Client: The target is a chagasin domain-containing protein, proteinase inhibitor family I42, from a Thorarchaeota archaeon.

Its sequence, possibly a single domain, is: MGIDRFLWQFKCGGVLSKDERDGQMKTKAPRATQIACAEDGAAYSFKLGDTFFYEFHRHESVGIEAEFEIADKGVISLVRTEEEYLHPESMKPGWTGGDSQRGRWFFRADKKGNTTIVIRNLFRGRLESECRIDITVT

The starting 85-residue minibinder is: GEEELLREVAAARSPDDLLRAAERLLKAVYGDDLDEDGAWALRNIRKYARRLKAAGRDDGTQDFSQSSHVISFLELVREHRARRQ

Modelled complex:
């Protein structure tokens, strides 16, 4: 699980129909759909109350960061962030060794409508890339 | 000079010593005008020092020779020094 496998997660990719690939909606553990960037723009549709997530990479010591911006916070909101170190054994003692993290921003569809999430990837505080993900809540 | 400050950062044994040496180094290398990389480096090393202190890693026995934060900080400063040439 080296850094090169983690780097593929910075490539933007999206598929418009991914949120409906599981027809078993009666199961006890509903799936949160992953959203992702796409070269020509990504678009996803959700129903009111759905949860979905974006996966980001963070490597604070070298200045790799990600940000998001929601155009209409009435339509969707951030409800939770999860982060984990890829190499937790290297974080002893303290912040020594590899501090690379995988993170997930979990969003919820709060209101019917349309909005955009802008994902920004930063290197040492400078914008490296940006993508837009269109969200429709029905 | 700057070479001595580079060595002081690498040889720091506590978060306070690390931060003090790092701030002096940035001042020596960038003067009063930090560029975007320098400003980021300052914010990042301050955050790192705070986290170490919050974790109780402030007893003067730290070894930063394998710290990704310190290695990356020094590399950033060396990159800038090279561009001045």

Where does it sit?

Consultant: Binder helices 3 and 4 face three stretches of the target: E60 to G63, the loop from P93 to D99, and R124 to R126. The structures are computed, so every effect on binding is a prediction, not a measurement. Each variant is built from the best design so far, the incumbent, and compared with it.

Client: Take N44→V with Y48→R, in helix 3. N44 hydrogen-bonds to the backbone of target E60, while Y48 has no consistent partner. What is your verdict?

Consultant: Unfavourable; predicted binding goes down, and the starting design stays. No reliable pose emerges. Valine cannot make asparagine's side-chain hydrogen bond, but either substitution could be responsible.

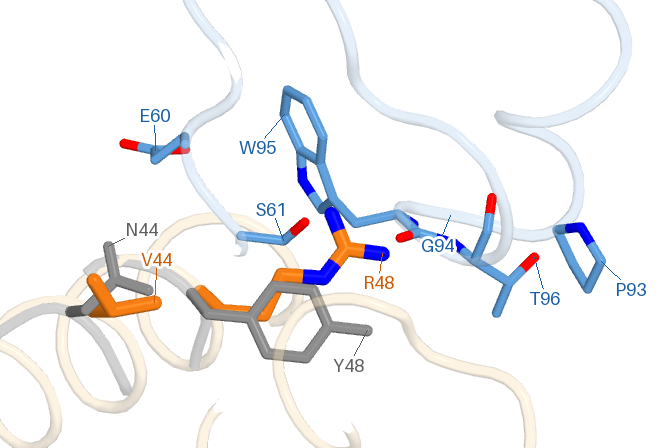
N44→V and Y48→R overlaid on the earlier pose near target E60, W95 and T96, with old side chains gray, new ones orange and target residues blue. These views use one predicted model apiece and draw its polar contacts as dashes; some don't hold up in repeat predictions, and the text doesn't count them.

Client: D37, in helix 3, forms salt bridges with target R124 and R126, and L76, in helix 4, rests against that R124. True or false: D37→P with L76→V binds less tightly.

Consultant: False; it is predicted to bind far more tightly and becomes the incumbent. P37 lies against target R126, and V76 grazes target R124. Binder S72 and E75 gain a hydrogen bond and a salt bridge, respectively, to that R124, and W40 bonds to target E65, although N44 and S68 lose bonds to the target backbone. The pair may let the arginine settle against helix 4.

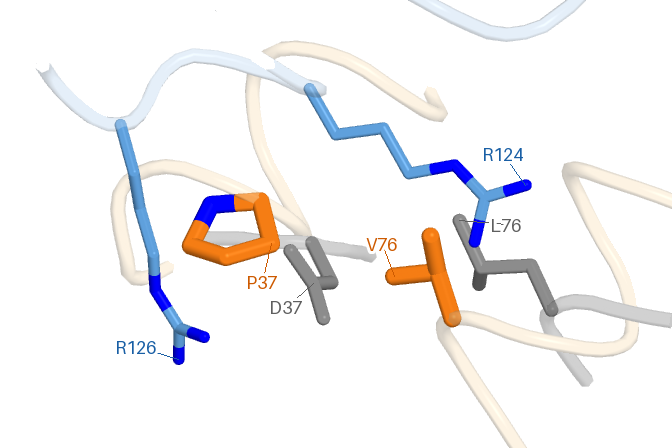
D37→P and L76→V beside target R124 and R126.

Client: S72, in helix 4, hydrogen-bonds to target R124 and the backbone of target S61. Is S72→H bad news?

Consultant: Yes, predicted binding falls, so serine stays. Histidine leans on target V62 and makes neither bond, though binder S68 gains one to target S61. The ring is probably too bulky to take serine's place.

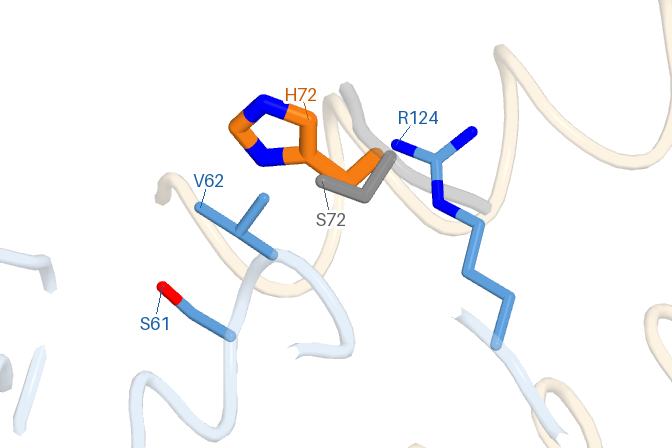
S72→H among target S61, V62 and R124.

Client: S67, in the loop before helix 4, only brushes target T96. Does S67→A retain less affinity?

Consultant: Yes, far less by prediction, and it is dropped. There is no dependable pose, and so light a contact does not explain the loss. The hydroxyl might help organize the start of helix 4.

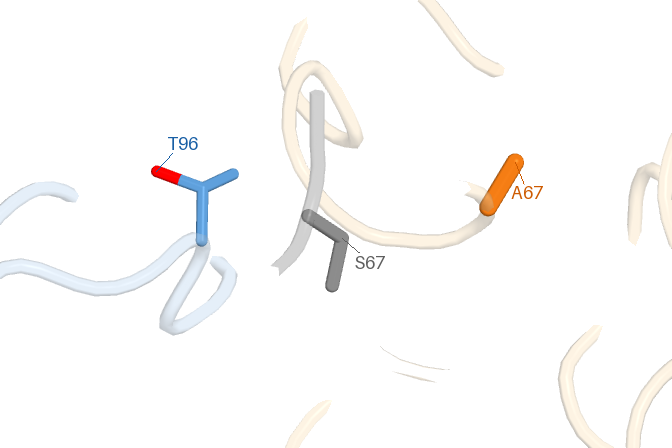
S67→A overlaid on the earlier pose beside target T96.

Client: E36, in helix 3, skims target R124 to R126, and H69, in helix 4, sits against target S61. Does E36→P with H69→Y weaken or strengthen the grip?

Consultant: It strengthens the modelled grip, and both carry forward. P36 remains peripheral, whereas Y69 presses against target E60 and S61 and hydrogen-bonds to target E60 and D99. Binder N44 regains its bond too. Tyrosine's longer reach is a plausible cause, though its effect is not isolated.

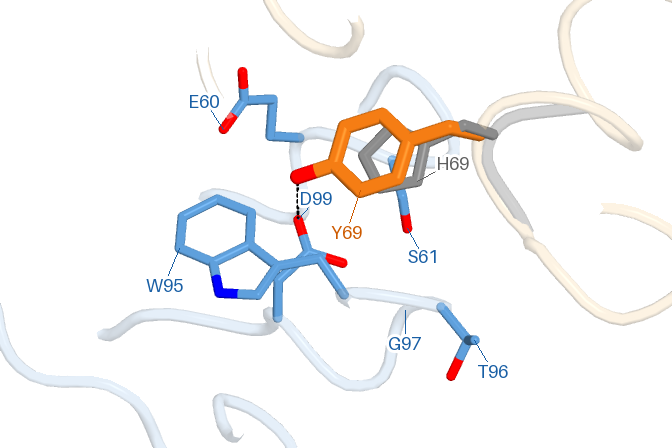
H69→Y near target E60, S61 and D99.

Client: P37 rests on target R126. How do you judge P37→D alone?

Consultant: Very unfavourable; predicted binding drops sharply, so proline stays. Aspartate bridges to target R124 and R126, and binder E79 also pairs with that R124, but W40 loses its bond to target E65 and S72 its bond to target R124. A charge here may draw the arginine away from a more useful arrangement.

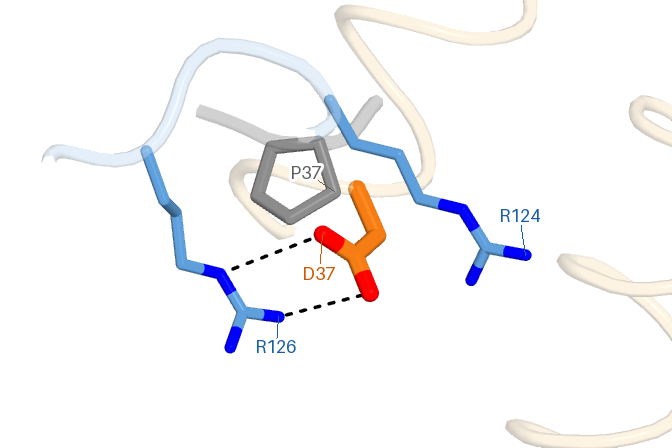
P37→D beside target R124 and R126.

Client: Binder loop residue Q66 grazes target T96, and S72 bonds to target S61 and R124. True or false: Q66→D with S72→F binds less tightly.

Consultant: True, far less tightly in the prediction, and neither is kept. The binder cannot be placed with confidence. Phenylalanine lacks a hydroxyl and may crowd the site, though the aspartate could contribute.

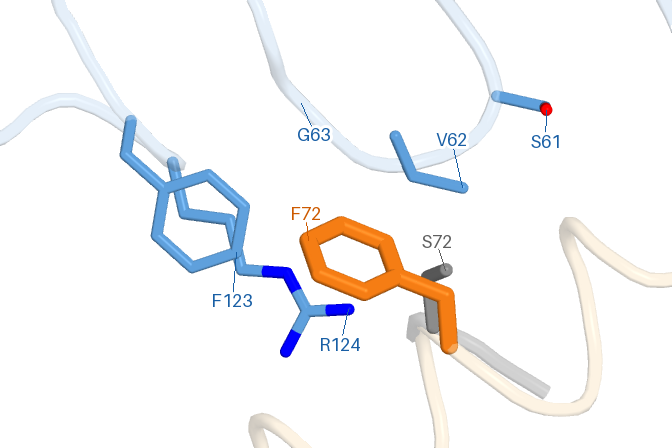
S72→F overlaid on the earlier pose near target S61, V62 and R124.

Client: R57, in a binder loop, lies against target P93 and G94 and hydrogen-bonds to that proline's backbone. Is R57→L bad news?

Consultant: No, it is good news for predicted binding, and this variant takes over. Leucine makes only glancing contact with the same two residues, so the contacts do not explain the gain.

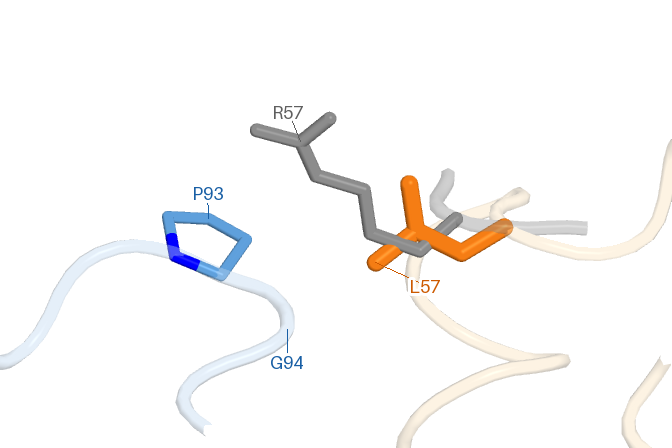
R57→L beside target P93 and G94.

Client: Q66 brushes target T96, and S68, in helix 4, shares a backbone-to-backbone hydrogen bond with it. Does Q66→R with S68→I retain less affinity?

Consultant: Yes, it is expected to retain less, so the incumbent stands. R66 stays marginal, while I68 keeps the backbone bond and adds contact with target S61 and G97. Binder L57 settles onto target G94, but R51 trades its bond to target W95 for a salt bridge with target E60. Extra bulk may shift the binder along the target loop.

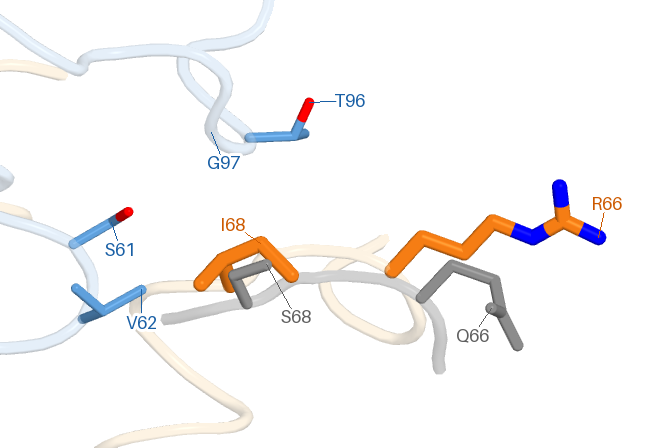
S68→I and Q66→R near target S61, T96 and G97.

Client: P37 contacts target R126. Y69 now hydrogen-bonds to target E60 and W95 and nestles against target E60, S61 and T96. Does P37→A with Y69→F weaken or strengthen the grip?

Consultant: Neither; the computed grip is essentially unchanged, and the incumbent remains. A37 lightly touches both target arginines, while F69 keeps the ring contacts and also rests on target W95. This suggests that the ring matters more than its hydroxyl, and that position 37 accepts another small, uncharged residue.

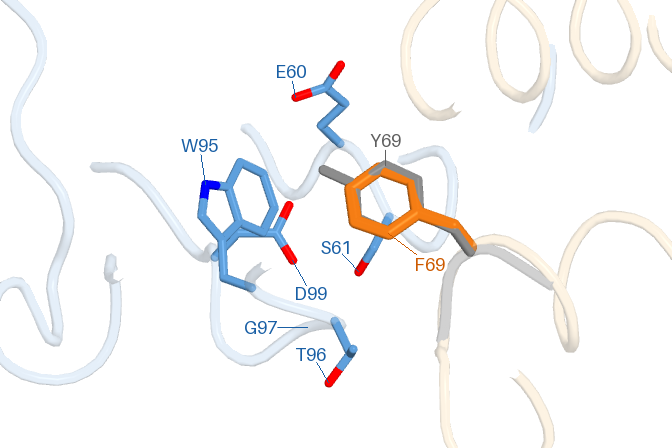
Y69→F among target E60, S61, W95 and T96.

Client: What is your verdict on Y69→N with E79→S? Y69 has those same contacts, and E79, in helix 4, has no lasting partner.

Consultant: Unfavourable; predicted binding goes down, and the pair is set aside. N69 contacts only target S61, while binder N44 and R51 lose their bonds to the target backbone. Losing the ring probably leaves the middle of the interface underfilled, though E79→S may share the blame.

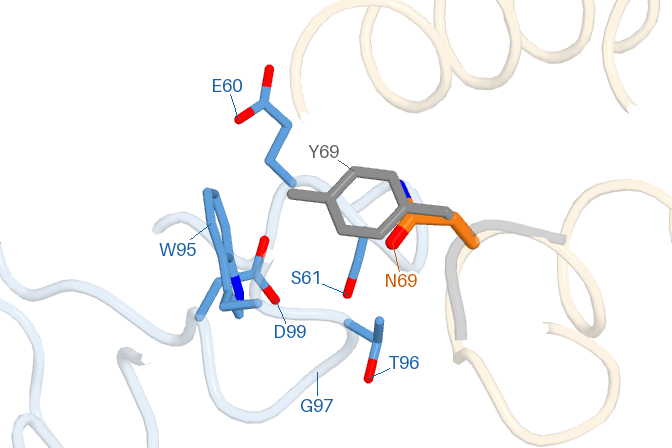
Y69→N among target E60, S61, W95 and T96.

Client: P36 skims target R124 and G125, and K47, in helix 3, forms a salt bridge with target E60. True or false: P36→E with K47→R binds less tightly.

Consultant: False; predicted binding is roughly equal, and neither is adopted. E36 stays at the fringe, and R47 pairs with target E60 and E65. Either positive side chain seems to suit this acidic patch.

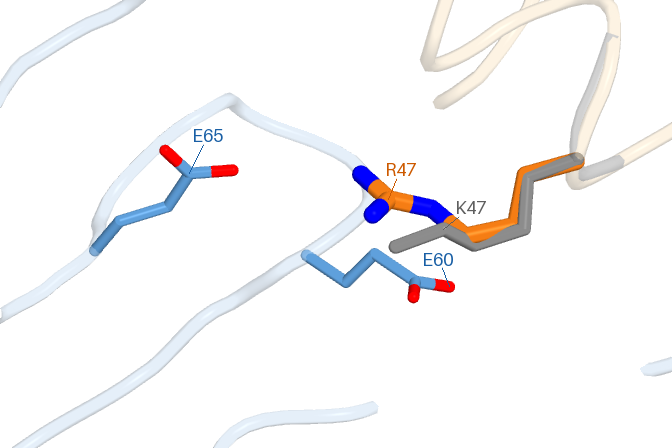
K47→R beside target E60 and E65.

Client: R51, in helix 3, lies against target W95 and hydrogen-bonds to its backbone. Is R51→L bad news?

Consultant: Yes, modelled binding weakens, so arginine stays. Leucine preserves the packing but cannot make the bond. Binder N44 also loses its bond to target E60, and Y69 its bond to target W95. Arginine's polar tip appears to support a network that hydrophobic contact alone cannot.

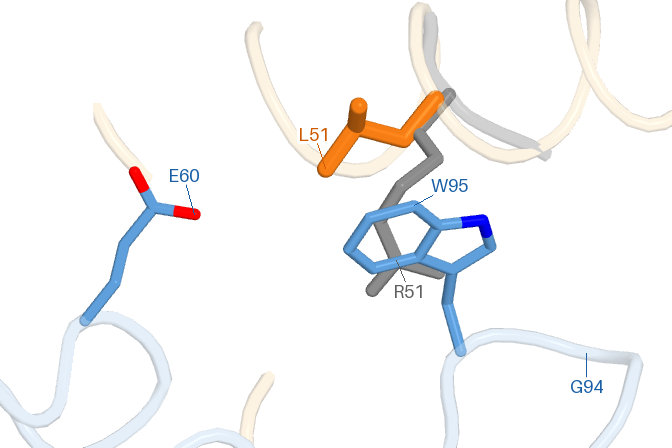
R51→L near target E60, G94 and W95.

Client: S72 bonds to target S61 and R124, while E79 has no regular contact. Does S72→E with E79→M retain less affinity?

Consultant: Yes, far less is predicted, and the incumbent holds. E72 presses on target S61 and V62 and bridges to target R124, which M79 just reaches. Serine's hydrogen bonds and binder E75's salt bridge disappear, so the longer side chain may be displacing established interactions.

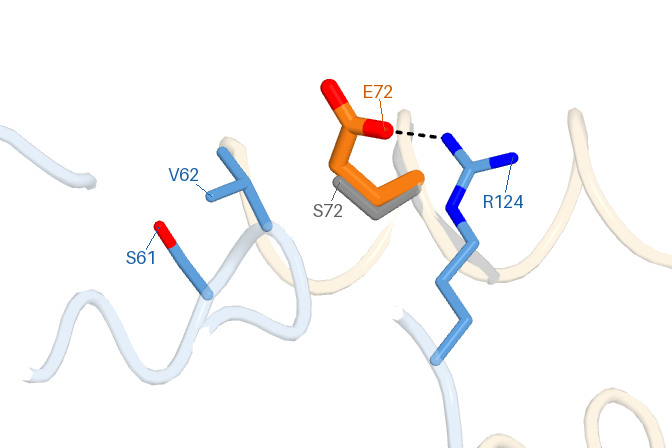
S72→E near target S61, V62 and R124, with the old binder overlaid on the new pose.

Client: P37 still rests on target R126. With L57 now in the binder, does P37→D weaken or strengthen the grip?

Consultant: It greatly weakens the predicted grip, and proline is retained. D37 pairs with target R126, and binder R51 and E79 gain salt bridges, yet R51 and Y69 lose their bonds to target W95. Again, added charge pairs apparently fail to repay the disturbance elsewhere.

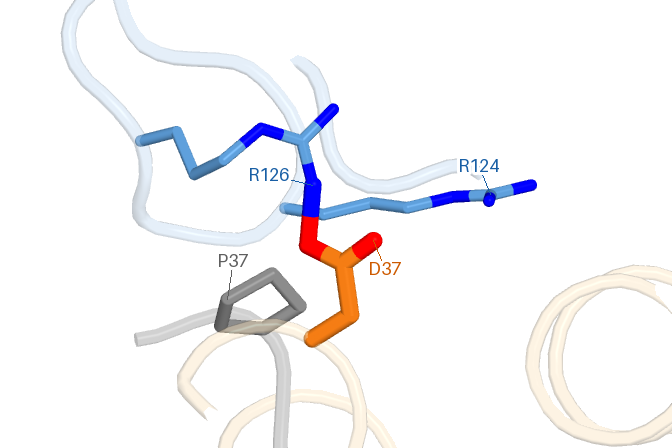
P37→D with target R124 and R126.

Client: W40, in helix 3, covers target V62, G63 and R124, and R51 holds target W95. How do you judge W40→Q with R51→F?

Consultant: Strongly unfavourable; computed binding falls steeply, and both are discarded. No trustworthy pose is available. Glutamine lacks tryptophan's broad face and phenylalanine lacks arginine's hydrogen-bond donors, so either loss could matter.

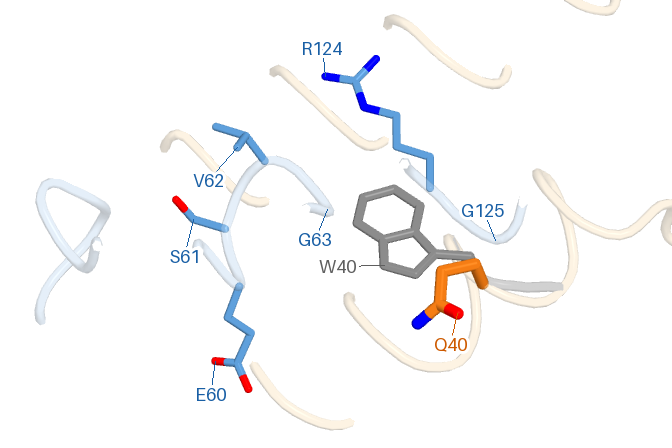
W40→Q overlaid on the earlier pose near target V62, G63 and R124.

Client: R51 bonds to target W95, and S67 now sits against target T96. Is R51→H with S67→D bad news?

Consultant: Yes, very bad news for predicted binding, so neither carries forward. H51 has no stable contact, and D67 only grazes target W95. Binder S68 and Y69 lose their bonds to target T96 and W95 respectively, suggesting that the hold on this loop loosens.

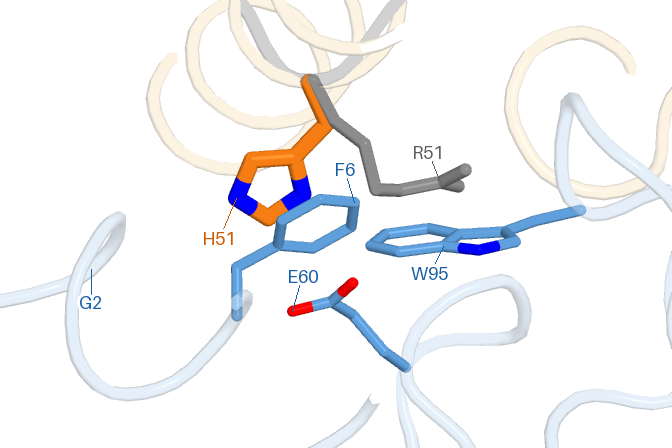
R51→H near target E60 and W95, with the old binder overlaid on the new pose.

Client: Y48 lightly touches target W95 and T96, and S72 links target S61 and R124. True or false: Y48→F with S72→E binds less tightly.

Consultant: True; it is expected to bind far less tightly, leaving the incumbent in place. F48 leans on target W95, while E72 meets target V62 and pairs with target R124. Serine's bonds vanish, as do those from binder R51 and Y69 to target W95. Glutamate again looks too long here, although it never appears alone.

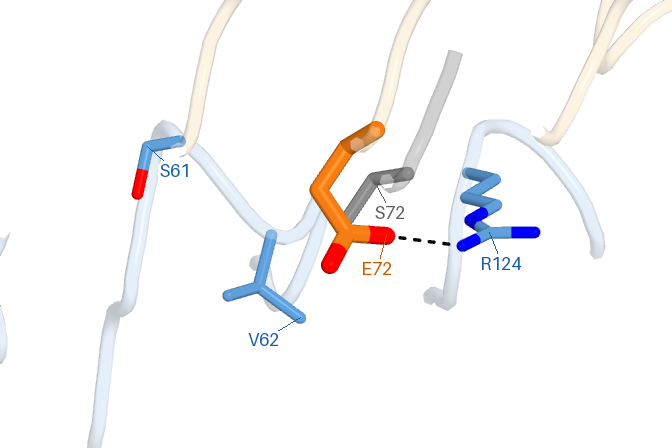
S72→E among target S61, V62 and R124.

Client: L52, in helix 3, rests on target G94, and S72 has the same two partners. Is L52→P with S72→H bad news?

Consultant: Yes, predicted binding is much weaker, and the pair is rejected. P52 loses steady contact, H72 lies against target V62 without serine's bonds, and binder R51 and S67 let go of the target loop. Proline probably distorts the helix this far along, unlike at its start, compounding the cost seen with histidine alone.

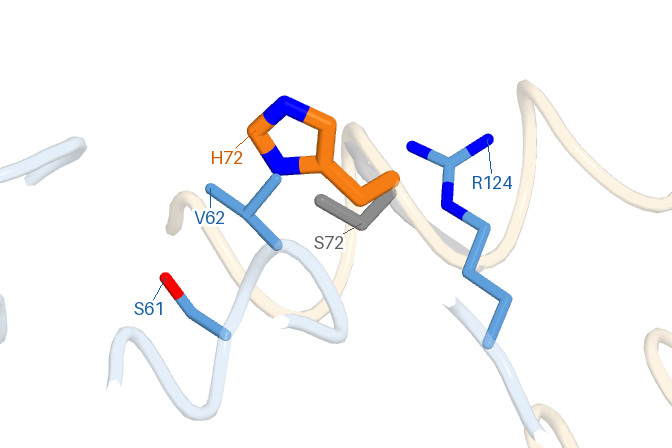
S72→H near target S61, V62 and R124, with the old binder overlaid on the new pose.

Client: Which design ranks best overall?

Consultant: The incumbent carrying E36→P, D37→P, R57→L, H69→Y and L76→V. It is predicted to bind far better than the start, with a confidently modelled interface.

Its sequence is: GEEELLREVAAARSPDDLLRAAERLLKAVYGDDLDPPGAWALRNIRKYARRLKAAGLDDGTQDFSQSSYVISFLEVVREHRARRQ

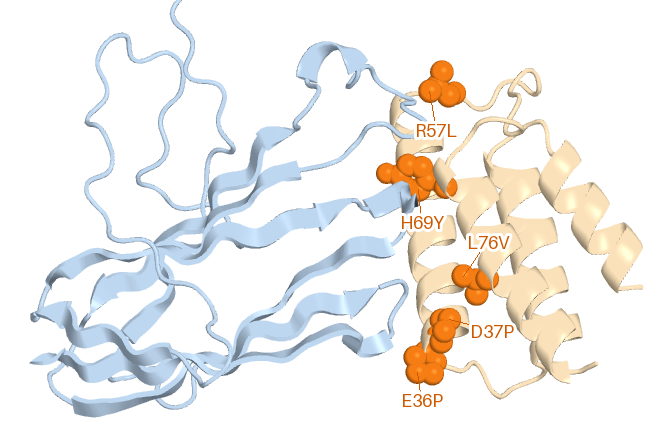
The final complex, with the target pale blue, the binder pale orange and side chains that differ from the start as orange spheres.

Client: What does this target want from a binder?

Consultant: Around target E60 to G63, the predictions favour an aromatic ring at binder position 69, tyrosine or phenylalanine, and lysine or arginine at 47. They also keep W40 for broad packing and N44 for a bond to the target backbone, though neither is changed alone.

Along the target loop, they favour R51, which both packs against and bonds to target W95, and serine at 67. Binder S68 and L52 add contacts there, and leucine outranks arginine at 57.

Near target R124 and R126, they favour a small, uncharged residue such as proline at 37, with E75 supplying a salt bridge. Position 72 suits a compact serine that bonds to both target S61 and R124.

The predictions argue against aspartate at 37, larger side chains at 72 and, less directly, proline late in helix 3. Above all, they disfavour new salt bridges to the target's arginines that come at the expense of existing hydrogen bonds.